The target is a helix-turn-helix type 11 domain-containing protein from Planctomycetia.

Target sequence: MSDTGGRRRSWIHITRRRASRLYTLVRLLEERPRPREEILKALEIGLRTFYRELDLLRRCGVRVRHKDRLYALGAEAADPRGRLPFPDPQLSFAEIAELARCECEAGRRLASLLDSITGQGGRPAPPTRRRTGPGPGRSGGNL

Starting nanobody: EVQLVESGGGLVQAGGSLRLSCVASGIIKLSKYVAWYRQPPGNERDWVATISGSETYYADSVKGRFTVSRDNAKNTLYLQMNSLEPEDTATYYCWDFTRDIWGQGTLVTVSS

Predicted starting complex, target first:
């Protein structure tokens, strides 16, 4: 499936099993460089699957070098495990809303997604003095 | 040329402790991926521990007993070995993955 812009991308759909395999592959290489046969045995996969996983890692920005029969993580892989695709966590609206309260980048992204689905974020309760007005120098510098 | 030099090996009783050091010579800094390996007498080299940035990894046989660390200011990799067993007897080597260079090794002998 080609890129659909702001819609769901169909080109990435990862099962729990494949996600676990990619995570293990990266962990094995973070521990030390390894010969191919050791990786195949540890992951219980064949050559075709192995090279497919390497290609997926490359597309995720995780470069794997091959020198002197050893596979090793490239030096530029600053956070290889953090770059891996994640399977559908099957969270409900309520669970997503709870996580969206996190004062972190991920929480803010979930809150933005919820706002886009529900039509309007931040709609105030009836007008009251409880809202902080514009004005004091504290409101403008936090982006 | 850059060389890695291990030190701190010696003879120790079972249950004892040793700290190994690996110093990179010259102005070249140790890379992000550096590790300890060991070669028991008459056997192949086995992986012991790796430090990768701030993450550490250990072989099952040494977990809980060995601690790898590094001091970037001294360009040195360390291996703290506690609760040593006779099976830990080996020549210990450090390896810089990125530069693909090995040290000369330091002998650790654990007597029962």
């Amino acid at each position: 499936m080609s890129d659909t812009g702001g819609r769901r991308r169909s080109w990435i759909h990862i099962t729990r099993r494949r996600a676990s395999r990619l995570y293990t592959l990266v962990r094995l290489l973070e521990e030390r460089p390894r010969p191919r046969e050791e990786i195949l045995k540890a992951l219980e996969i064949g050559l075709r699957t192995f090279y497919r996983e390497l290609d997926l890692l490359r597309r995720c920005g995780v470069r794997v070098r091959h020198k002197d029969r050893l596979y090793a993580l490239g030096a530029e892989a600053a956070d290889p495990r953090g770059r891996l695709p994640f399977p559908d966590p099957q969270l409900s609206f309520a669970e997503i809303a709870e996580l969206a309260r996190c004062e972190c980048e991920a929480g803010r992204r979930l809150a933005s997604l919820l706002d886009s689905i529900t039509g309007q974020g931040g709609r105030p309760a009836p007008p009251t003095r409880r809202r902080t007005g514009p004005g004091p120098g504290r409101s403008g510098g936090n982006l | 040329e850059v060389q890695l030099v291990e030190s701190g090996g010696g003879l120790v009783q079972a249950g004892g402790s040793l700290r190994l050091s690996c110093v990179a010579s010259g102005i070249i800094k140790l890379s992000k991926y550096v590790a300890w390996y060991r070669q028991p007498p008459g056997n192949e080299r086995d992986w012991v521990a790796t430090i990768s940035g701030s993450e550490t990894y250990y072989a099952d046989s040494v977990k809980g007993r060995f601690t790898v660390s590094r001091d970037n200011a001294k360009n040195t990799l360390y291996l703290q070995m506690n609760s040593l067993e006779p099976e830990d007897t080996a020549t210990y080597y450090c390896w810089d993955f990125t530069r693909d260079i090995w040290g000369q090794g330091t002998l650790v002998t654990v007597s029962s």

All structures and outcomes here were computed rather than measured, so the effects on binding, however reasonable, remain predictions.

The first candidate changed the nanobody's tyrosine 33 to glutamine (numbering is sequential along each chain) and was predicted to boost binding. The starting design had no reliable placement on the target, whereas Gln33, in CDR1, hydrogen-bonded to the backbone of the target's Leu29 and Glu30. A slim, flexible amide could probably reach these helical residues where a bulky ring could not. This became the working design.

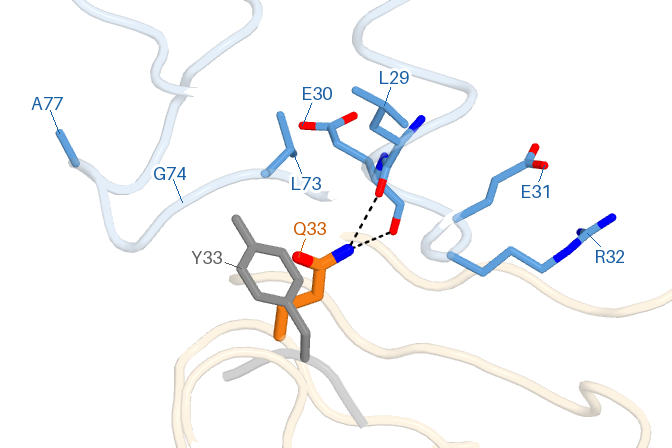
Tyrosine 33 to glutamine near target Leu29 and Glu30, with the old side chain gray, the new one orange and target residues blue. Here and below, any dashes link polar atoms that lie close in one sampled model; the text counts only contacts that most of the models share.

Next came phenylalanine 97 to alanine in CDR3, and predicted affinity fell sharply. Phe97 had rested against the target's Arg32 and Pro33 while its backbone hydrogen-bonded to Arg65. With alanine, the complex could no longer be modelled with confidence, perhaps because a methyl group offered too little in place of the ring.

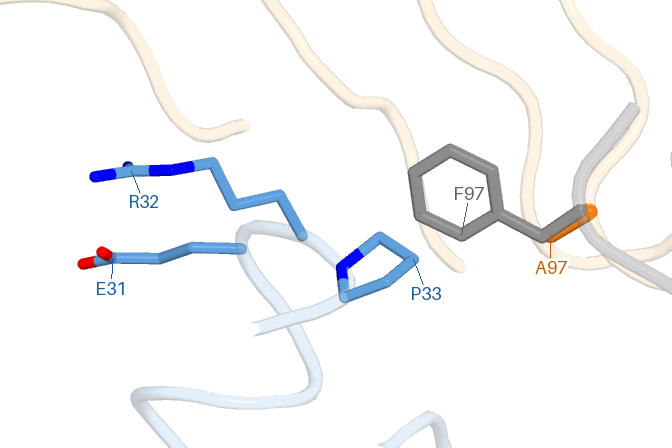
Phenylalanine 97 to alanine, overlaid on the working design's pose beside target Arg32 and Pro33.

The third candidate combined tyrosine 57 to phenylalanine, threonine 98 to alanine and aspartate 100 to threonine. Its predicted affinity was much lower, and its placement uncertain. In CDR2, Tyr57 had hydrogen-bonded to the target's Glu30 and lain against Glu30 and Glu31. In CDR3, Thr98 had touched target Ala75, and Asp100 had formed a salt bridge with Lys67, albeit near the like-charged Asp68. Losing the tyrosine hydroxyl or the aspartate charge could have been costly, but the effects could not be separated.

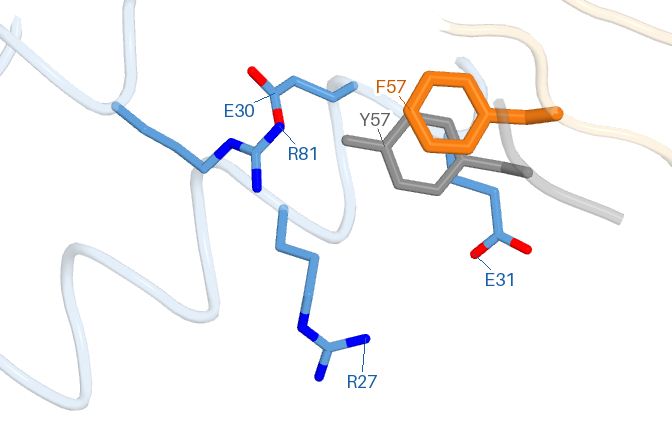
Tyrosine 57 to phenylalanine near target Glu30 and Glu31.

Serine 52 to glycine, tyrosine 57 to methionine and phenylalanine 97 to leucine were together predicted to impair binding severely. Ser52, in CDR2, had only grazed the target's Glu30, so the other edits were likelier causes, since methionine could not replace the tyrosine's hydrogen bond and leucine lacked the flat face that had met target Pro33. No dependable binding mode emerged.

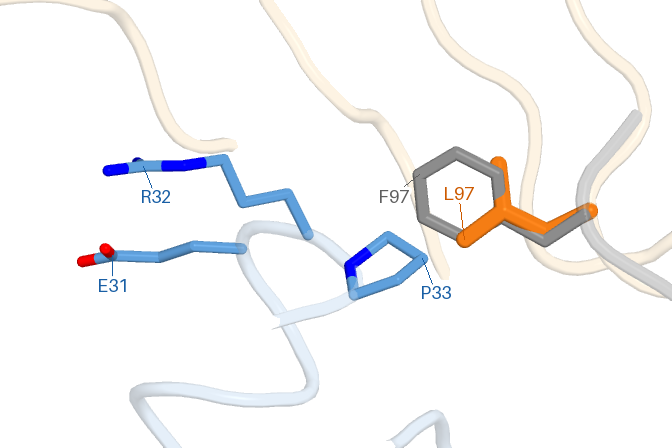
Phenylalanine 97 to leucine, overlaid on the working design's pose beside target Arg32 and Pro33.

With tyrosine 57 to asparagine alone, predicted affinity dropped steeply and the docking became unreliable. Asparagine can donate hydrogen bonds, but it was probably too short to reach the target's Glu30 and too small to cover Glu31 as the ring had.

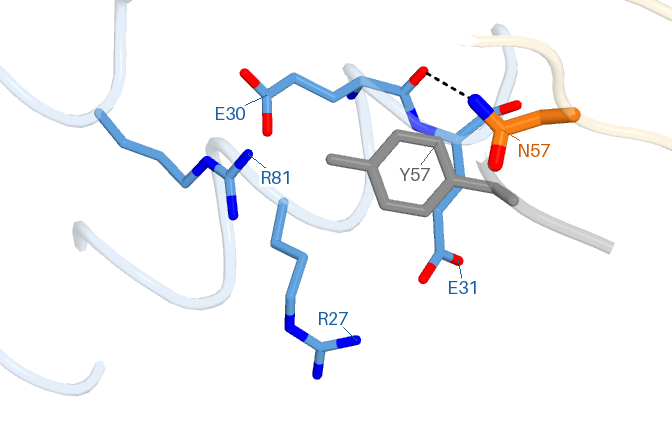
Tyrosine 57 to asparagine near target Glu30 and Glu31.

The next candidate carried threonine 50 to valine, tyrosine 57 to serine and phenylalanine 97 to tyrosine, and was predicted to diminish binding greatly. Thr50, in CDR2, had touched the target's Glu31 and hydrogen-bonded to its backbone. Valine kept the shape without the hydroxyl, while Ser57 kept a hydroxyl without the reach. The placement was again uncertain, leaving the effect of Tyr97 unknown.

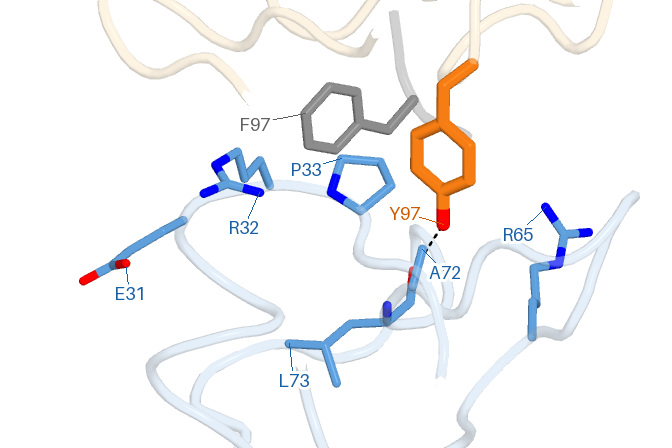
Phenylalanine 97 to tyrosine among target Arg32, Pro33, Arg65 and Leu73.

Tyrosine 57 to glycine left predicted affinity far lower, with no trustworthy complex. The edit removed the whole side chain that had engaged the target's Glu30 and Glu31, and may also have loosened CDR2.

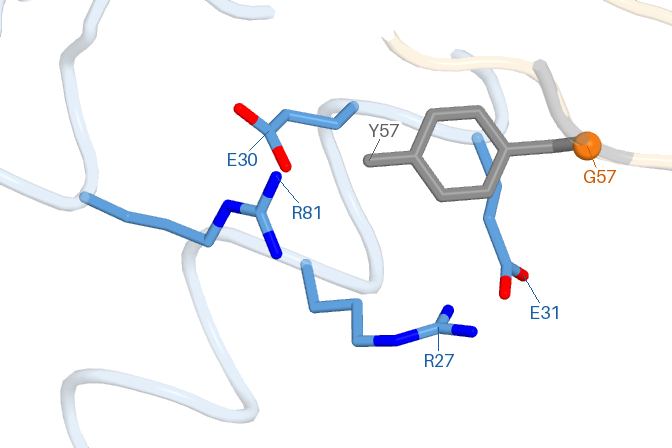
Tyrosine 57 to glycine, overlaid on the working design's pose near target Glu30 and Glu31.

Tyrosine 57 to arginine was predicted to impair binding heavily. A positive charge might seem suited to the target's Glu30 and Glu31, yet no convincing arrangement formed. Target Arg27 and Arg81 also lay nearby, and the position seemed to need tyrosine's rigid, hydroxyl-tipped ring more than a charge.

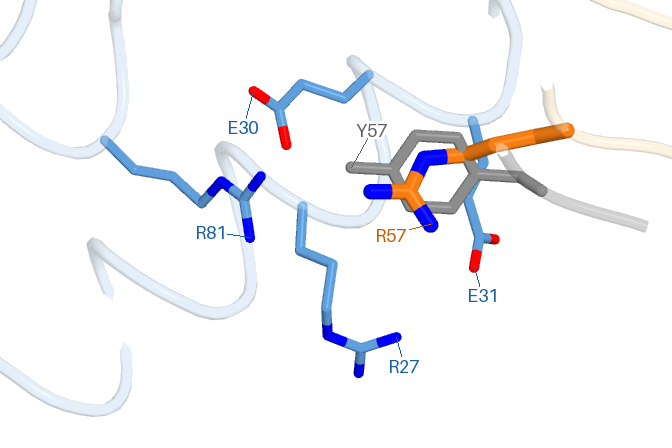
Tyrosine 57 to arginine among target Arg27, Glu30, Glu31 and Arg81.

For lysine 32 to leucine, glutamine 33 to tyrosine and threonine 50 to arginine, predicted affinity fell a long way. Lys32, in CDR1, had leaned on the target's Ala78, while Gln33 and Thr50 had bonded to its backbone from Leu29 to Glu31. Larger residues at 33 and 50 may have crowded that stretch. Like the starting design, which also had Tyr33, this candidate could not be placed reliably.

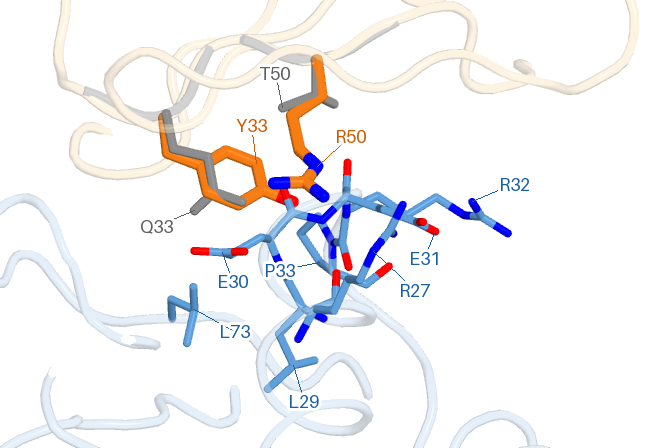
Glutamine 33 to tyrosine and threonine 50 to arginine, overlaid on the working design's pose near target Leu29, Glu30 and Glu31.

Combining glutamate 55 to leucine, tyrosine 57 to arginine and phenylalanine 97 to tyrosine gave a much lower predicted affinity and an unsettled complex. Glu55, in CDR2, had formed a salt bridge with the target's Arg81, which leucine could not keep. Arg57 had already been damaging alone, however, so little could be learned about the other edits.

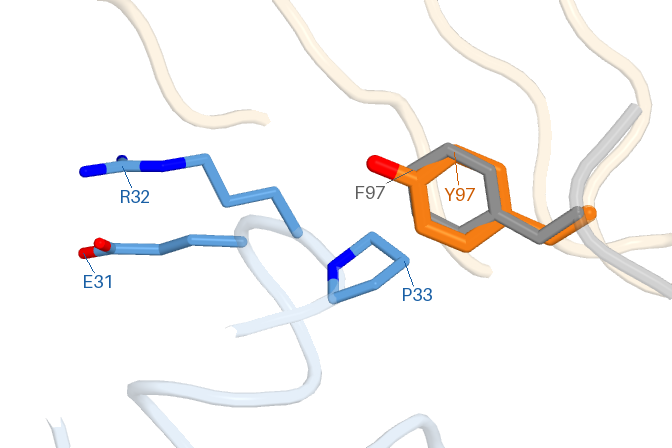
Phenylalanine 97 to tyrosine, overlaid on the working design's pose beside target Arg32 and Pro33.

The next candidate brought lysine 32 to tyrosine, glutamate 55 to serine and threonine 98 to asparagine, and predicted affinity rose. Where lysine had touched only the target's Ala78, Tyr32 also met Pro80 and hydrogen-bonded to Glu30, linking separate stretches of the chain. Ser55 traded the salt bridge to target Arg81 for a hydrogen bond. Asn98 stayed against target Ala75 and added a bond to the Leu73 backbone, while the unchanged Ser52 now pressed on Glu30 and bonded to its backbone. No single edit could be credited, and all were carried into the working design.

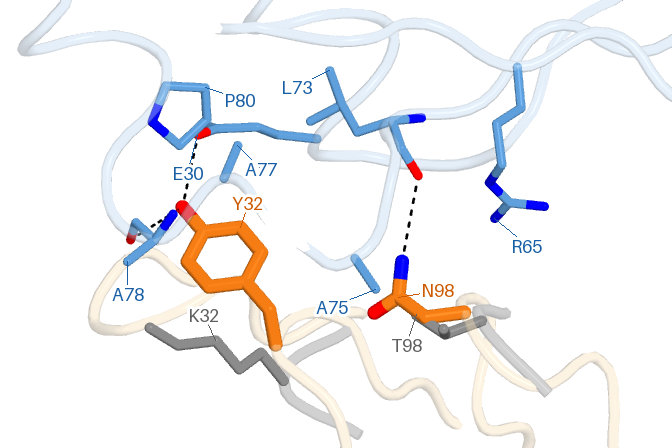
Lysine 32 to tyrosine and threonine 98 to asparagine, with target Glu30, Leu73, Ala75, Ala78 and Pro80.

Phenylalanine 97 to asparagine was predicted to improve binding greatly. Asn97 gave up the ring's contact with the target's Arg32 and Pro33, kept the backbone bond to Arg65, and added side-chain hydrogen bonds to Arg65 and the Leu73 backbone. An amide both donates and accepts, which apparently suited these strand residues and would explain why asparagine helped where alanine had not. The nanobody's Asn98 lost its own bond to Leu73, and Tyr57 lost a contact with target Arg27. Asn97 joined the working design.

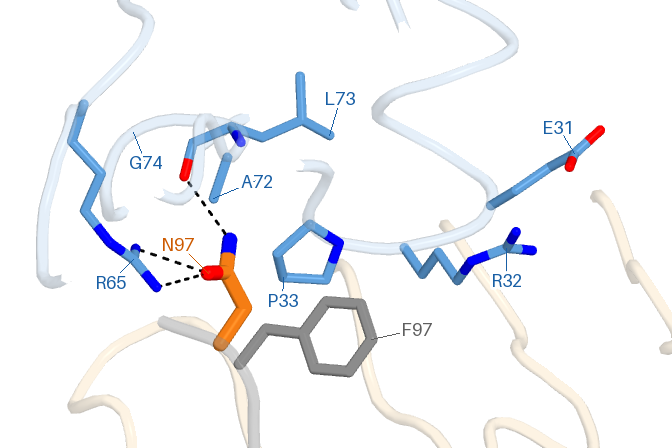
Phenylalanine 97 to asparagine among target Arg32, Pro33, Arg65 and Leu73.

With tyrosine 32 to histidine, serine 52 to tyrosine and asparagine 97 to tyrosine, predicted affinity was lower. His32 touched only the target's Ala75, giving up the Glu30 bond and the contacts from Ala77 to Pro80. Tyr52 lay against target Glu30, Leu73 and Pro80 but lost serine's bond to the backbone. Tyr97 rested on target Pro33 and Ala72, without the bonds to Arg65 and Leu73. The added packing, including Tyr57's return to target Arg27, apparently did not repay the lost hydrogen bonds.

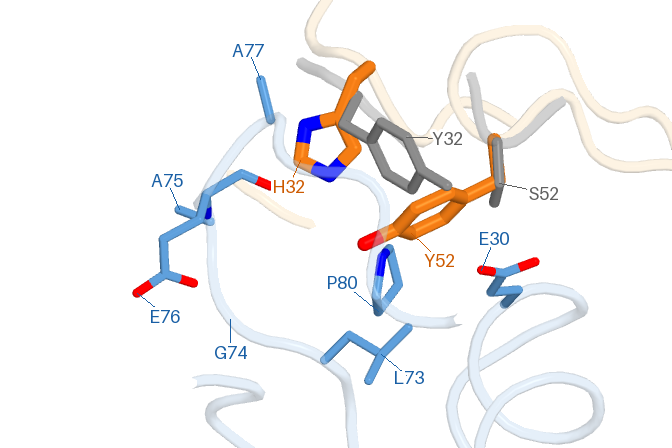
Tyrosine 32 to histidine and serine 52 to tyrosine, with target Glu30, Leu73, Ala75 and Pro80.

Tyrosine 32 to arginine left predicted affinity essentially unchanged. Arg32 of the nanobody formed a salt bridge with the target's Glu30, but the packing along target Ala77 to Pro80 disappeared, as did Tyr57's hydrogen bond to Glu30. Gains and losses seemed to cancel, and the working design kept Tyr32.

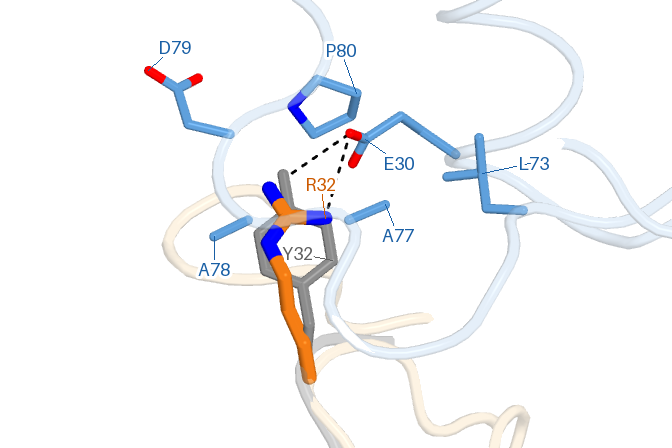
Tyrosine 32 to arginine near target Glu30, Ala78 and Pro80.

After serine 55 to glutamine, predicted affinity held about level. Gln55 lay against the target's Arg81 instead of hydrogen-bonding to it, and Tyr57 regained contact with target Arg27. Either way of meeting Arg81 seemed adequate, and Ser55 stayed.

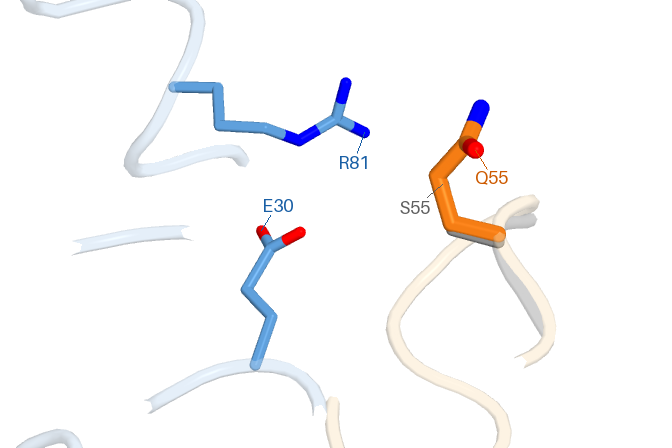
Serine 55 to glutamine near target Glu30 and Arg81.

The best design overall was therefore the twelfth candidate, carrying Tyr32, Gln33, Ser55, Asn97 and Asn98. It had a confidently modelled interface and far higher predicted affinity than the start.

Final nanobody: EVQLVESGGGLVQAGGSLRLSCVASGIIKLSYQVAWYRQPPGNERDWVATISGSSTYYADSVKGRFTVSRDNAKNTLYLQMNSLEPEDTATYYCWDNNRDIWGQGTLVTVSS

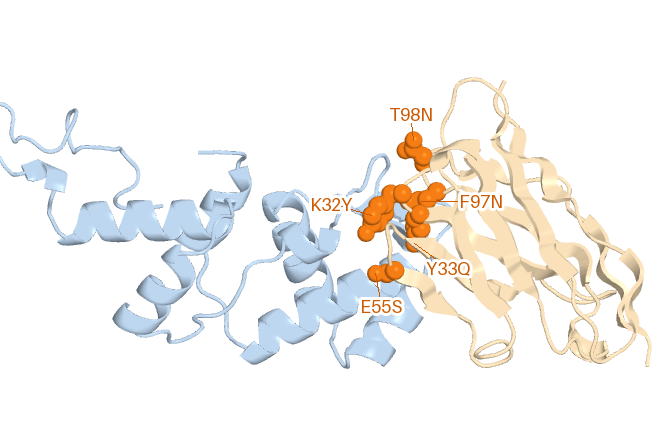
The final complex, with the target pale blue, the nanobody pale orange and side chains that differ from the start as orange spheres.

The predictions favored a binder that hydrogen-bonds to this target's exposed backbone. Around target Leu29 to Glu31, that meant glutamine at binder position 33, small hydroxyl-bearing residues at 50 and 52, and framework Trp47, with Tyr57 lying over the glutamates. At the target's Arg65 and Leu73, they favored a short amide at binder position 97. Alongside it, the nanobody's Trp95 covered target Pro33, Asn98 met Ala75 and the Glu76 backbone, and Asp100 paired with Lys67. Binder position 32 accepted tyrosine or arginine, both reaching target Glu30, and position 55 accepted serine or glutamine against Arg81. The predictions argued against replacing Tyr57, restoring tyrosine at 33, putting alanine at 97, or trading hydrogen bonds for aromatic bulk.